The target was a bacterial N-acetyltransferase domain-containing protein, possibly a single domain of it: MQIRKEELPDYDTVYHVVQQAFEQEEHADGNEADLVTALRKGSAFIPELSLVAEIEGEIVGHILFTKGQIADKTVLALAPLAVLPTYQGQGIGAALVNEGSSNRSSIRVIDCC

The starting binder was a nanobody: QVQLVESGGGSVQAGGSLRLSCAASGKTAGILMLGWFRQAPGKEREGVAALERHGGTAYYADSVKGRFTVSLDNAKNTVYLQMNSLKPEDTALYYCAASGYLHDDVDLEEAYSYWGQGTQVTVSA

In silico complex, binder last:
């Protein structure tokens, strides 16, 4: 399993991964893939914190952290975490969160607003 | 829907040790930070320690650095606060808290959405 930054060519695949991951969630509204699309265009988007998990060249999971503010502090919010149903329960979600959490210190130079 | 239940509080002499536990239950998948706060009588609640759930990075208030250690057992969804070299100034009601936000400020109380009921720690001179 490899975790890497999402790139522009991944967007369509990620859309379907997110859509499939949330189809089985009772609390999901069915628009989570559209939310990811919208968040990429927003001011809270940090490209280095949009990550994909690959197994044998297939994208099987995606995580997005977005920038938020609480009091005068910048925080990161999870929005959303998706793993293909057939790959769930294998620690892929935890690995994505851990990689994104580890990466946030490298983005402080980029996070200028 | 996350429930936090603290335990391990009590009375101890100065220089002693206590270990607090906080068992988390419910829908814990979205929790990114676990924290310990305390409130002494007549004072504002203050952050003591915070732990990133994944990766294990910990943050401490200056007043407890070197004496307190926060840790997590992910299999049990239980966070611990090991308190050594206790001082009377550590007397307080200690709260466990959980957050869906990632941050590095031990005192950022507003980031935490889930709170335990607290467990009392009393340190006698």
């Amino acid at each position: 399993m490899q975790i890497r930054k999402e790139e522009l060519p991944d967007y369509d695949t990620v859309y379907h991964v997110v859509q499939q991951a949330f189809e089985q969630e009772e609390h999901a509204d069915g628009n989570e893939a559209d939310l990811v699309t919208a968040l990429r265009k927003g001011s809270a988007f940090i490209p280095e914190l949009s990550l994909v998990a690959e197994i044998e060249g297939e994208i099987v999971g995606h995580i997005l952290f977005t920038k938020g503010q609480i009091a005068d502090k910048t925080v990161l919010a999870l929005a959303p975490l998706a793993v293909l149903p057939t790959y769930q329960g294998q620690g892929i979600g935890a690995a994505l969160v851990n990689e994104g959490s580890s990466n946030r210190s490298s983005i402080r130079v980029i996070d200028c607003c | 829907q996350v429930q936090l239940v603290e335990s391990g509080g009590g009375s101890v002499q100065a220089g002693g040790s206590l270990r607090l536990s906080c068992a988390a239950s419910g829908k814990t998948a979205g929790i990114l930070m676990l924290g310990w706060f305390r409130q002494a009588p007549g004072k504002e609640r203050e952050g003591v320690a915070a732990l990133e759930r994944h990766g294990g990075t910990a943050y401490y208030a200056d007043s407890v650095k070197g004496r307190f250690t926060v840790s997590l057992d992910n299999a049990k969804n239980t966070v611990y606060l090991q308190m050594n070299s206790l001082k009377p100034e550590d007397t307080a009601l200690y709260y466990c808290a959980a957050s869906g936000y990632l941050h590095d400020d031990v005192d950022l109380e507003e980031a935490y959405s889930y709170w335990g009921q607290g467990t009392q720690v009393t340190v006698s001179a």

The site combined a largely hydrophobic target surface (F65, I70, V75, L76, A77, L78), flanked by K73, with a helix carrying V97, N98, S101, S102 and R104. The binder's CDR2 faced the helix, while CDR3 lay mainly across the strands. Numbering is sequential along each chain, without an antibody scheme, and all substitutions were in the binder. The structures and binding effects are computed estimates that only experiment could confirm.

## Trial 1: positions 52 and 54

The CDR2 substitutions were E to D at position 52 and H to F at position 54. E52 had formed a salt bridge with target R104, and H54 had packed against target V97 and N98. Following these changes, the complex showed essentially unchanged predicted binding, and the starting binder remained the working design. Both interactions survived, suggesting that a shorter acid and another ring could fill the same roles.

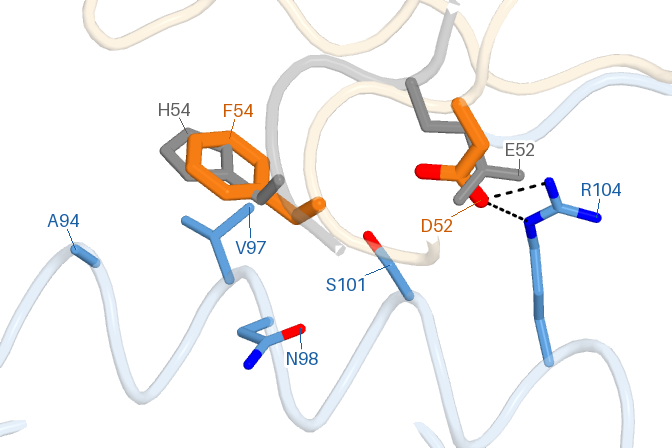
E to D at position 52 and H to F at position 54 (old side chains gray, new orange), with target V97, N98 and R104 in blue. Throughout, dashed lines are the polar contacts of just the one model drawn; some don't hold up in repeat predictions, and the text doesn't count them.

## Trial 2: positions 32 and 110

L to W at position 32 (CDR1) accompanied E to L at position 110 (CDR3). L32 had grazed target F65, L76, L78 and V97, and E110 had grazed target I70. Once these were engineered in, the target was predicted to find the binder a far looser partner. No reliable pose emerged, so any crowding by tryptophan remained conjecture.

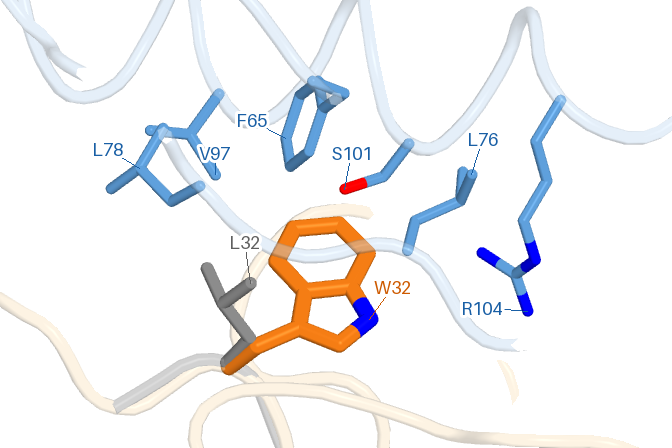
L to W at position 32, overlaid on the earlier pose, near target F65, L78 and V97.

## Trial 3: position 105

The substitution was D to Y at position 105 in CDR3, where aspartate had packed against target K73 and formed a salt bridge with it. With tyrosine in place, predicted binding was stronger, and this became the working design. The packing remained without the salt bridge. A ring lying along lysine's hydrocarbon stem may have been worth more than an exposed charge pair.

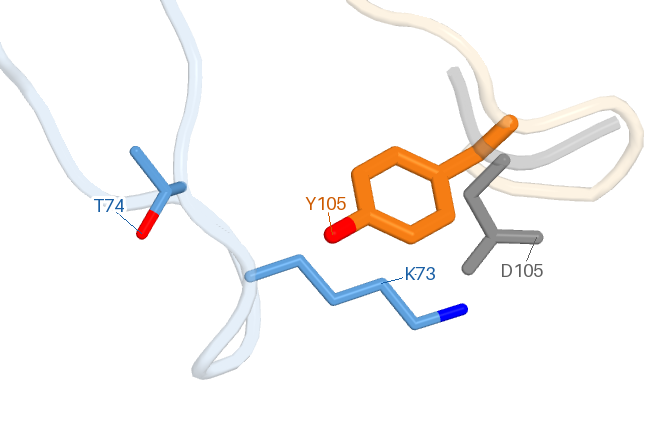
D to Y at position 105, beside target K73 and T74.

## Trial 4: position 101

Y to E at position 101 replaced a CDR3 ring that had rested on target I70, V75 and A77. This variant of the working design was a weaker predicted binder. Glutamate reached the same residues, but probably paid a penalty for shedding water against a nonpolar patch.

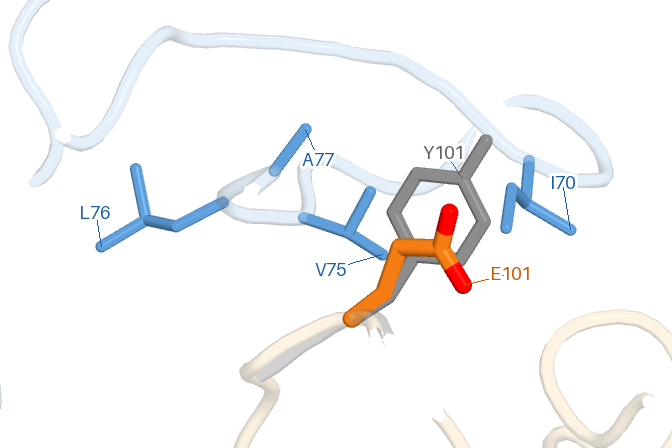
Y to E at position 101, against target I70, V75 and A77.

## Trial 5: positions 59, 104 and 110

This trial combined Y to W at position 59 (CDR2) with D to E at position 104 and E to G at position 110 (both CDR3). In the working design, Y59 and D104 had only brushed target R104, and E110 target I70 and A71. The combination was expected to weaken binding greatly. Without a dependable pose, the cause could not be traced.

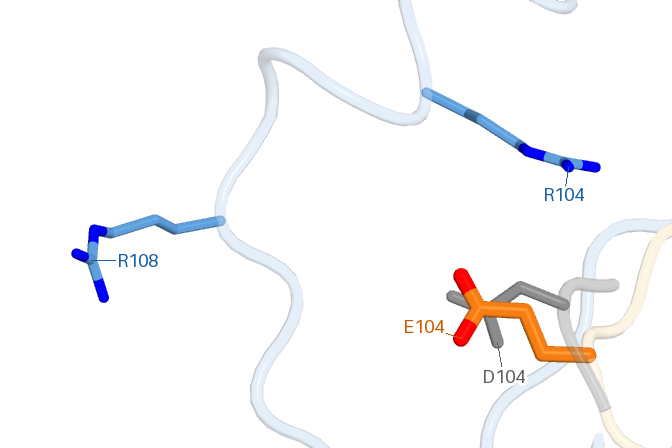
D to E at position 104, near target R104 and R108.

## Trial 6: position 105

Y to N at position 105 removed the ring that had lain against target K73. Following this substitution, the complex showed impaired binding in the model. Asparagine scarcely reached the lysine, supporting the inference that tyrosine's broad surface mattered.

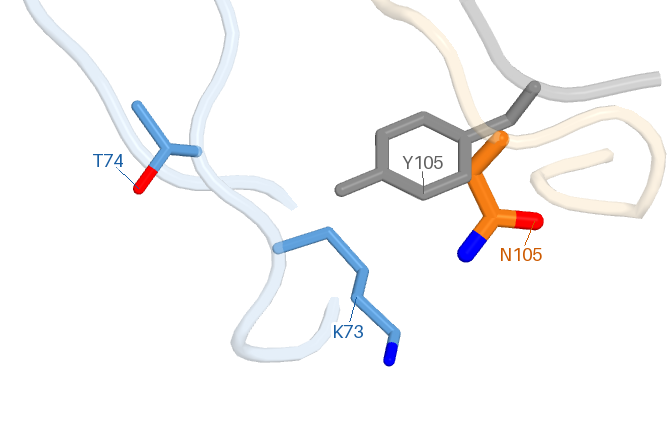
Y to N at position 105, beside target K73 and T74.

## Trial 7: positions 59 and 111

Y to F at position 59 was paired with A to I at position 111 (CDR3). The old residues had made marginal contact with target R104 and I70, respectively. The target was predicted to find this binder a much looser partner. Its placement was uncertain, leaving the effects of the lost hydroxyl and the added bulk unresolved.

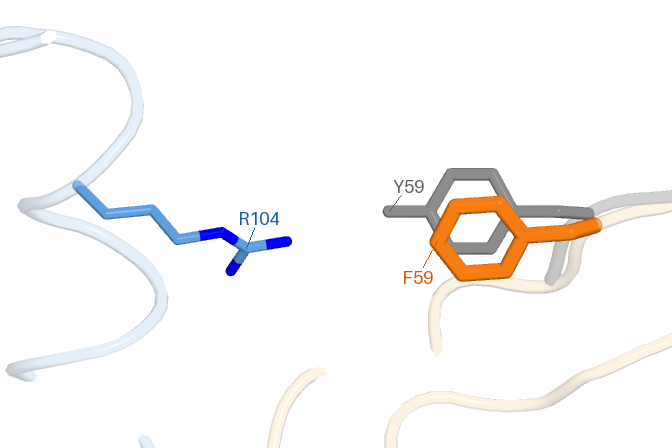
Y to F at position 59, overlaid on the earlier pose, near target R104.

## Trial 8: positions 54 and 105

The substitutions were H to K at position 54 and Y to W at position 105. H54 had packed against target A94, V97 and N98, and Y105 against target K73. With both in place, computed binding was weaker than for the working design. Tryptophan still met the lysine, but K54 retained only target V97. Reduced helix contact may have contributed, although neither change was tested alone.

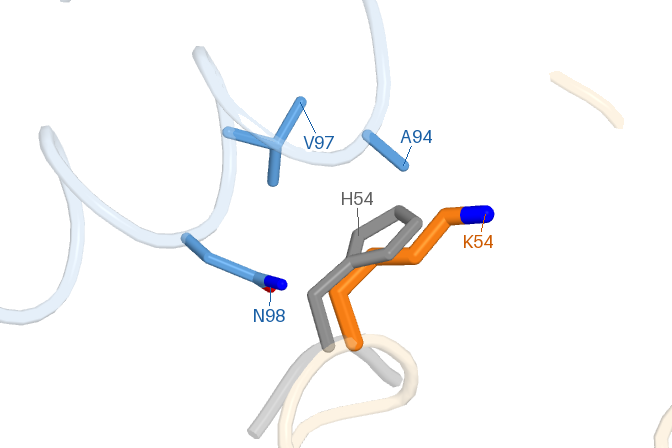
H to K at position 54, near target A94, V97 and N98.

## Trial 9: positions 105 and 107

Y to F at position 105 came with D to F at position 107, also in CDR3. Y105 had rested on target K73, which D107 had only skimmed. The resulting variant was a far weaker predicted binder. No credible pose was available to explain why, though two aromatic rings beside the lysine evidently did not suffice.

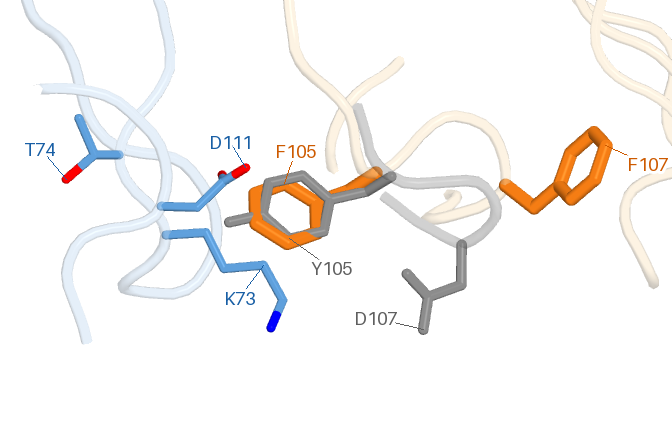
Y to F at position 105 and D to F at position 107, near target K73 and T74.

## Trial 10: positions 32 and 101

L to Y at position 32 accompanied Y to V at position 101. L32 had packed against target L78, and Y101 against target I70, V75 and A77. The pair was expected to weaken binding. Y32 added contact with target V97, but V101 kept only target V75, suggesting that valine was too small to span the patch.

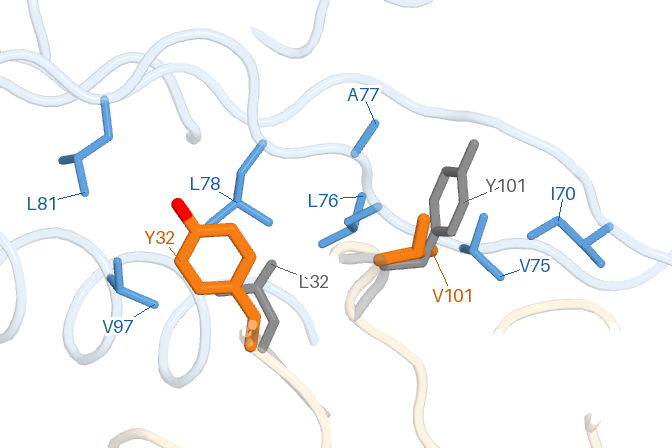
L to Y at position 32 and Y to V at position 101, with target I70, V75, A77, L78 and V97.

## Trial 11: positions 30 and 108

G to Y at position 30 (CDR1) was combined with L to S at position 108 (CDR3). G30 had grazed target L78, while L108 had packed against target I70 and K73. Following these substitutions, the complex showed poorer predicted binding. Y30 found no stable partner, and S108 lost target I70. A new hydrogen bond from binder Y105 to the backbone of target T74 apparently could not compensate.

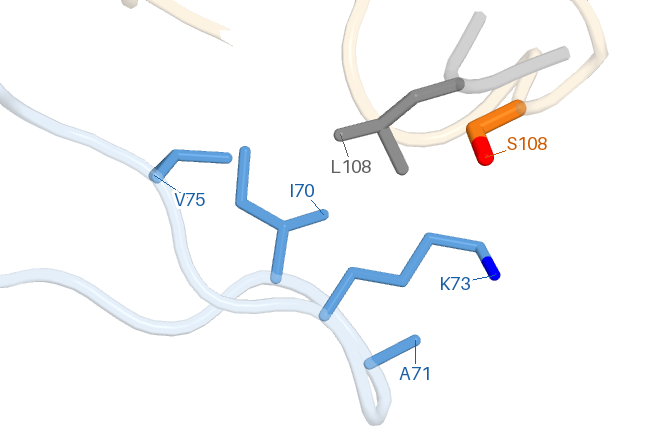
L to S at position 108, near target I70, K73 and V75.

## Trial 12: positions 55 and 100

The substitutions were G to L at position 55 (CDR2) and G to Q at position 100 (CDR3). G55 had lightly touched target N98, and G100 target L76 and L78. The target was predicted to find this binder a tighter partner, and both changes entered the working design. L55 packed against target N98, S101 and S102, binder D104 gained contact with target R108, and Q100 merely brushed target L76. Leucine's coverage of the helix was a plausible cause, but was not isolated.

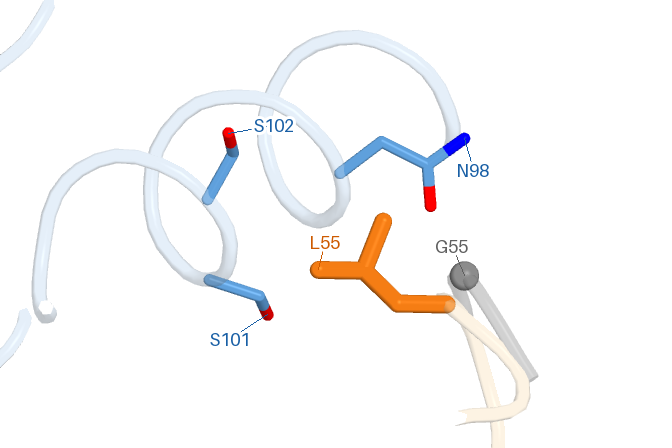
G to L at position 55, against target N98, S101 and S102.

## Trial 13: positions 55 and 105

L to G at position 55 and Y to D at position 105 restored two starting residues. L55 had covered target N98, S101 and S102, and Y105 target K73. With these reversions in place, modelled binding was weaker. G55 made a backbone hydrogen bond to target N98, and D105 touched the lysine without a salt bridge. Q100 remained, so it apparently could not make up for the two larger side chains.

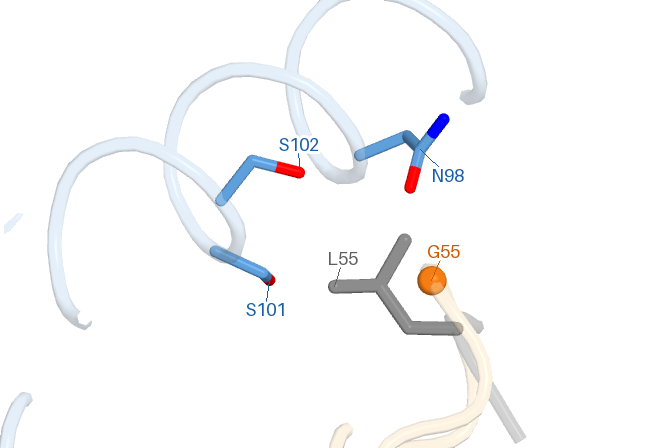
L to G at position 55, beside target N98, S101 and S102.

## Trial 14: position 54

H to L at position 54 replaced a ring that had packed against target V97. This variant was a weaker predicted binder than the working design. Leucine kept that contact, but binder L55 lost target S102 and binder D104 lost target R108. Histidine may therefore have helped to seat the surrounding interface.

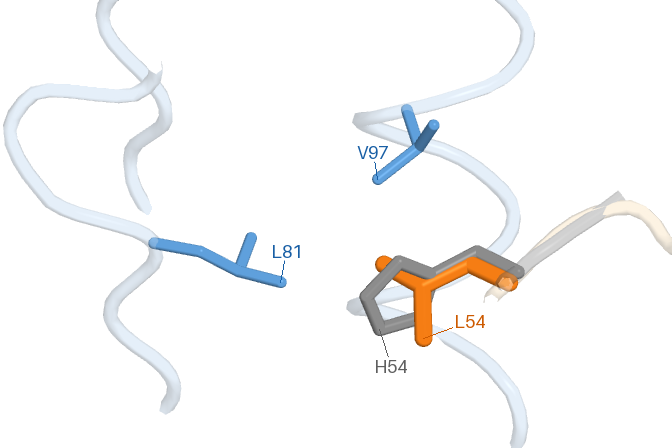
H to L at position 54, with the earlier binder overlaid on the new pose, near target L81 and V97.

## Trial 15: positions 32 and 103

L to H at position 32 was paired with H to V at position 103 (CDR3). L32 had skimmed target F65, L78 and V97, and H103 had packed against target V75. Together they were expected to weaken binding sharply. The variant could not be placed with confidence, so the reason stayed unknown.

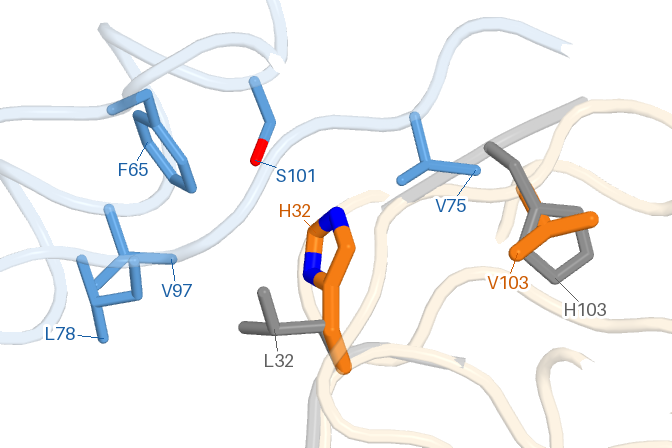
L to H at position 32 and H to V at position 103, overlaid on the earlier pose, near target F65, V75, L78 and V97.

## Trial 16: positions 52 and 102

E to M at position 52 accompanied L to V at position 102 (CDR3). E52 had formed a salt bridge with target R104. L102 had packed against target L76, S101 and R104, sharing a backbone hydrogen bond with L76. Following these substitutions, predicted binding was impaired. M52 had no lasting contact, while V102 kept the backbone bond but packed only against target F65. Binder D104 paired with the arginine as binder Y59 released it, probably too little to offset the losses.

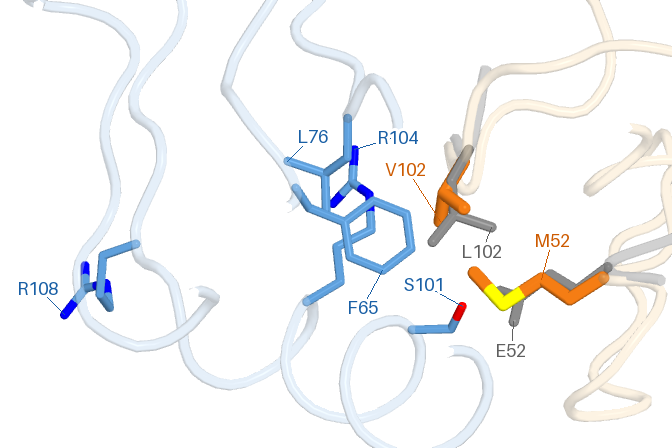
E to M at position 52 and L to V at position 102, with target F65, L76, S101 and R104.

## Trial 17: positions 52, 59 and 108

This trial combined E to D at position 52, Y to N at position 59 and L to F at position 108. E52 had held target R104 by a salt bridge and Y59 by a hydrogen bond, while L108 had packed against target I70 and K73. The target was predicted to find this binder a tighter partner, and it became the working design. F108 additionally reached target V75, and N59 made no persistent contact. D52 kept its salt bridge, and binder D104 switched from target R108 to R104. Broader packing and a second acid on that arginine may both have helped.

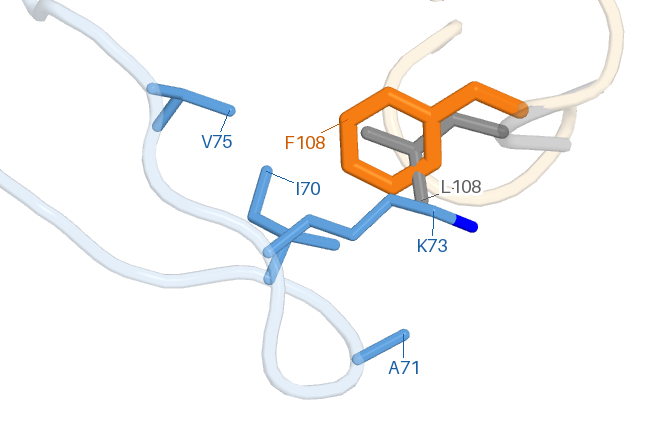
L to F at position 108, against target I70, K73 and V75.

## Trial 18: positions 32, 54 and 101

The substitutions were L to W at position 32, H to D at position 54 and Y to F at position 101. L32 had grazed target F65, L78 and V97, H54 had packed against target V97, and Y101 had covered target I70, V75 and A77. With all three in place, computed binding was far weaker. W32 packed against target L78 and V97, D54 added a hydrogen bond to target S101, and F101 kept tyrosine's partners. Binder L55 lost target N98 and binder L102 lost target S101, but the contacts did not explain so large a decline.

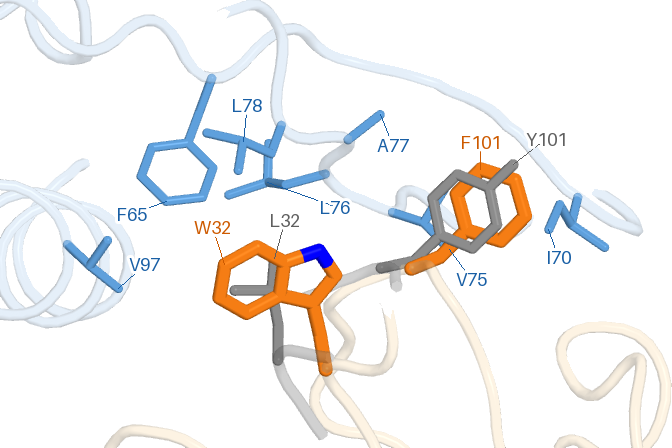
L to W at position 32 and Y to F at position 101, with target I70, V75, A77, L78 and V97.

## The final design and the target's preferences

The best design came from trial 17: QVQLVESGGGSVQAGGSLRLSCAASGKTAGILMLGWFRQAPGKEREGVAALDRHLGTANYADSVKGRFTVSLDNAKNTVYLQMNSLKPEDTALYYCAASQYLHDYVDFEEAYSYWGQGTQVTVSA

It differed from the start by D52, L55, N59, Q100, Y105 and F108. Its predicted binding was far stronger, with moderate confidence in the interface.

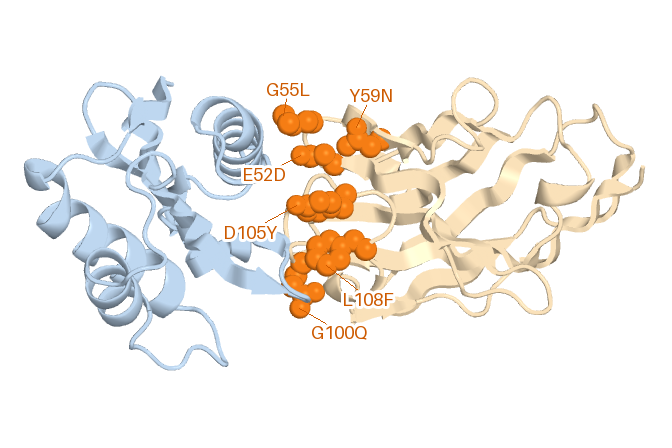
The final complex, with the target pale blue, the binder pale orange and substituted side chains as orange spheres.

The predictions favored broad, uncharged side chains over the target's strands: binder Y101 on I70, V75 and A77, binder F108 on I70, K73 and V75, and binder Y105 along K73. Binder L102 linked strands and helix, hydrogen-bonding to the backbone of target L76 and packing against F65, S101 and R104. On the helix, they favored binder H54 against target V97, binder L55 across target N98, S101 and S102, and acids at binder positions 52 and 104 paired with target R104.

The predictions argued against a charge at binder position 101, asparagine at 105 and leucine at 54. Smaller side chains at 101, 102 or 108, and every replacement of L32, also accompanied weaker predicted binding, although these were only tested alongside other substitutions.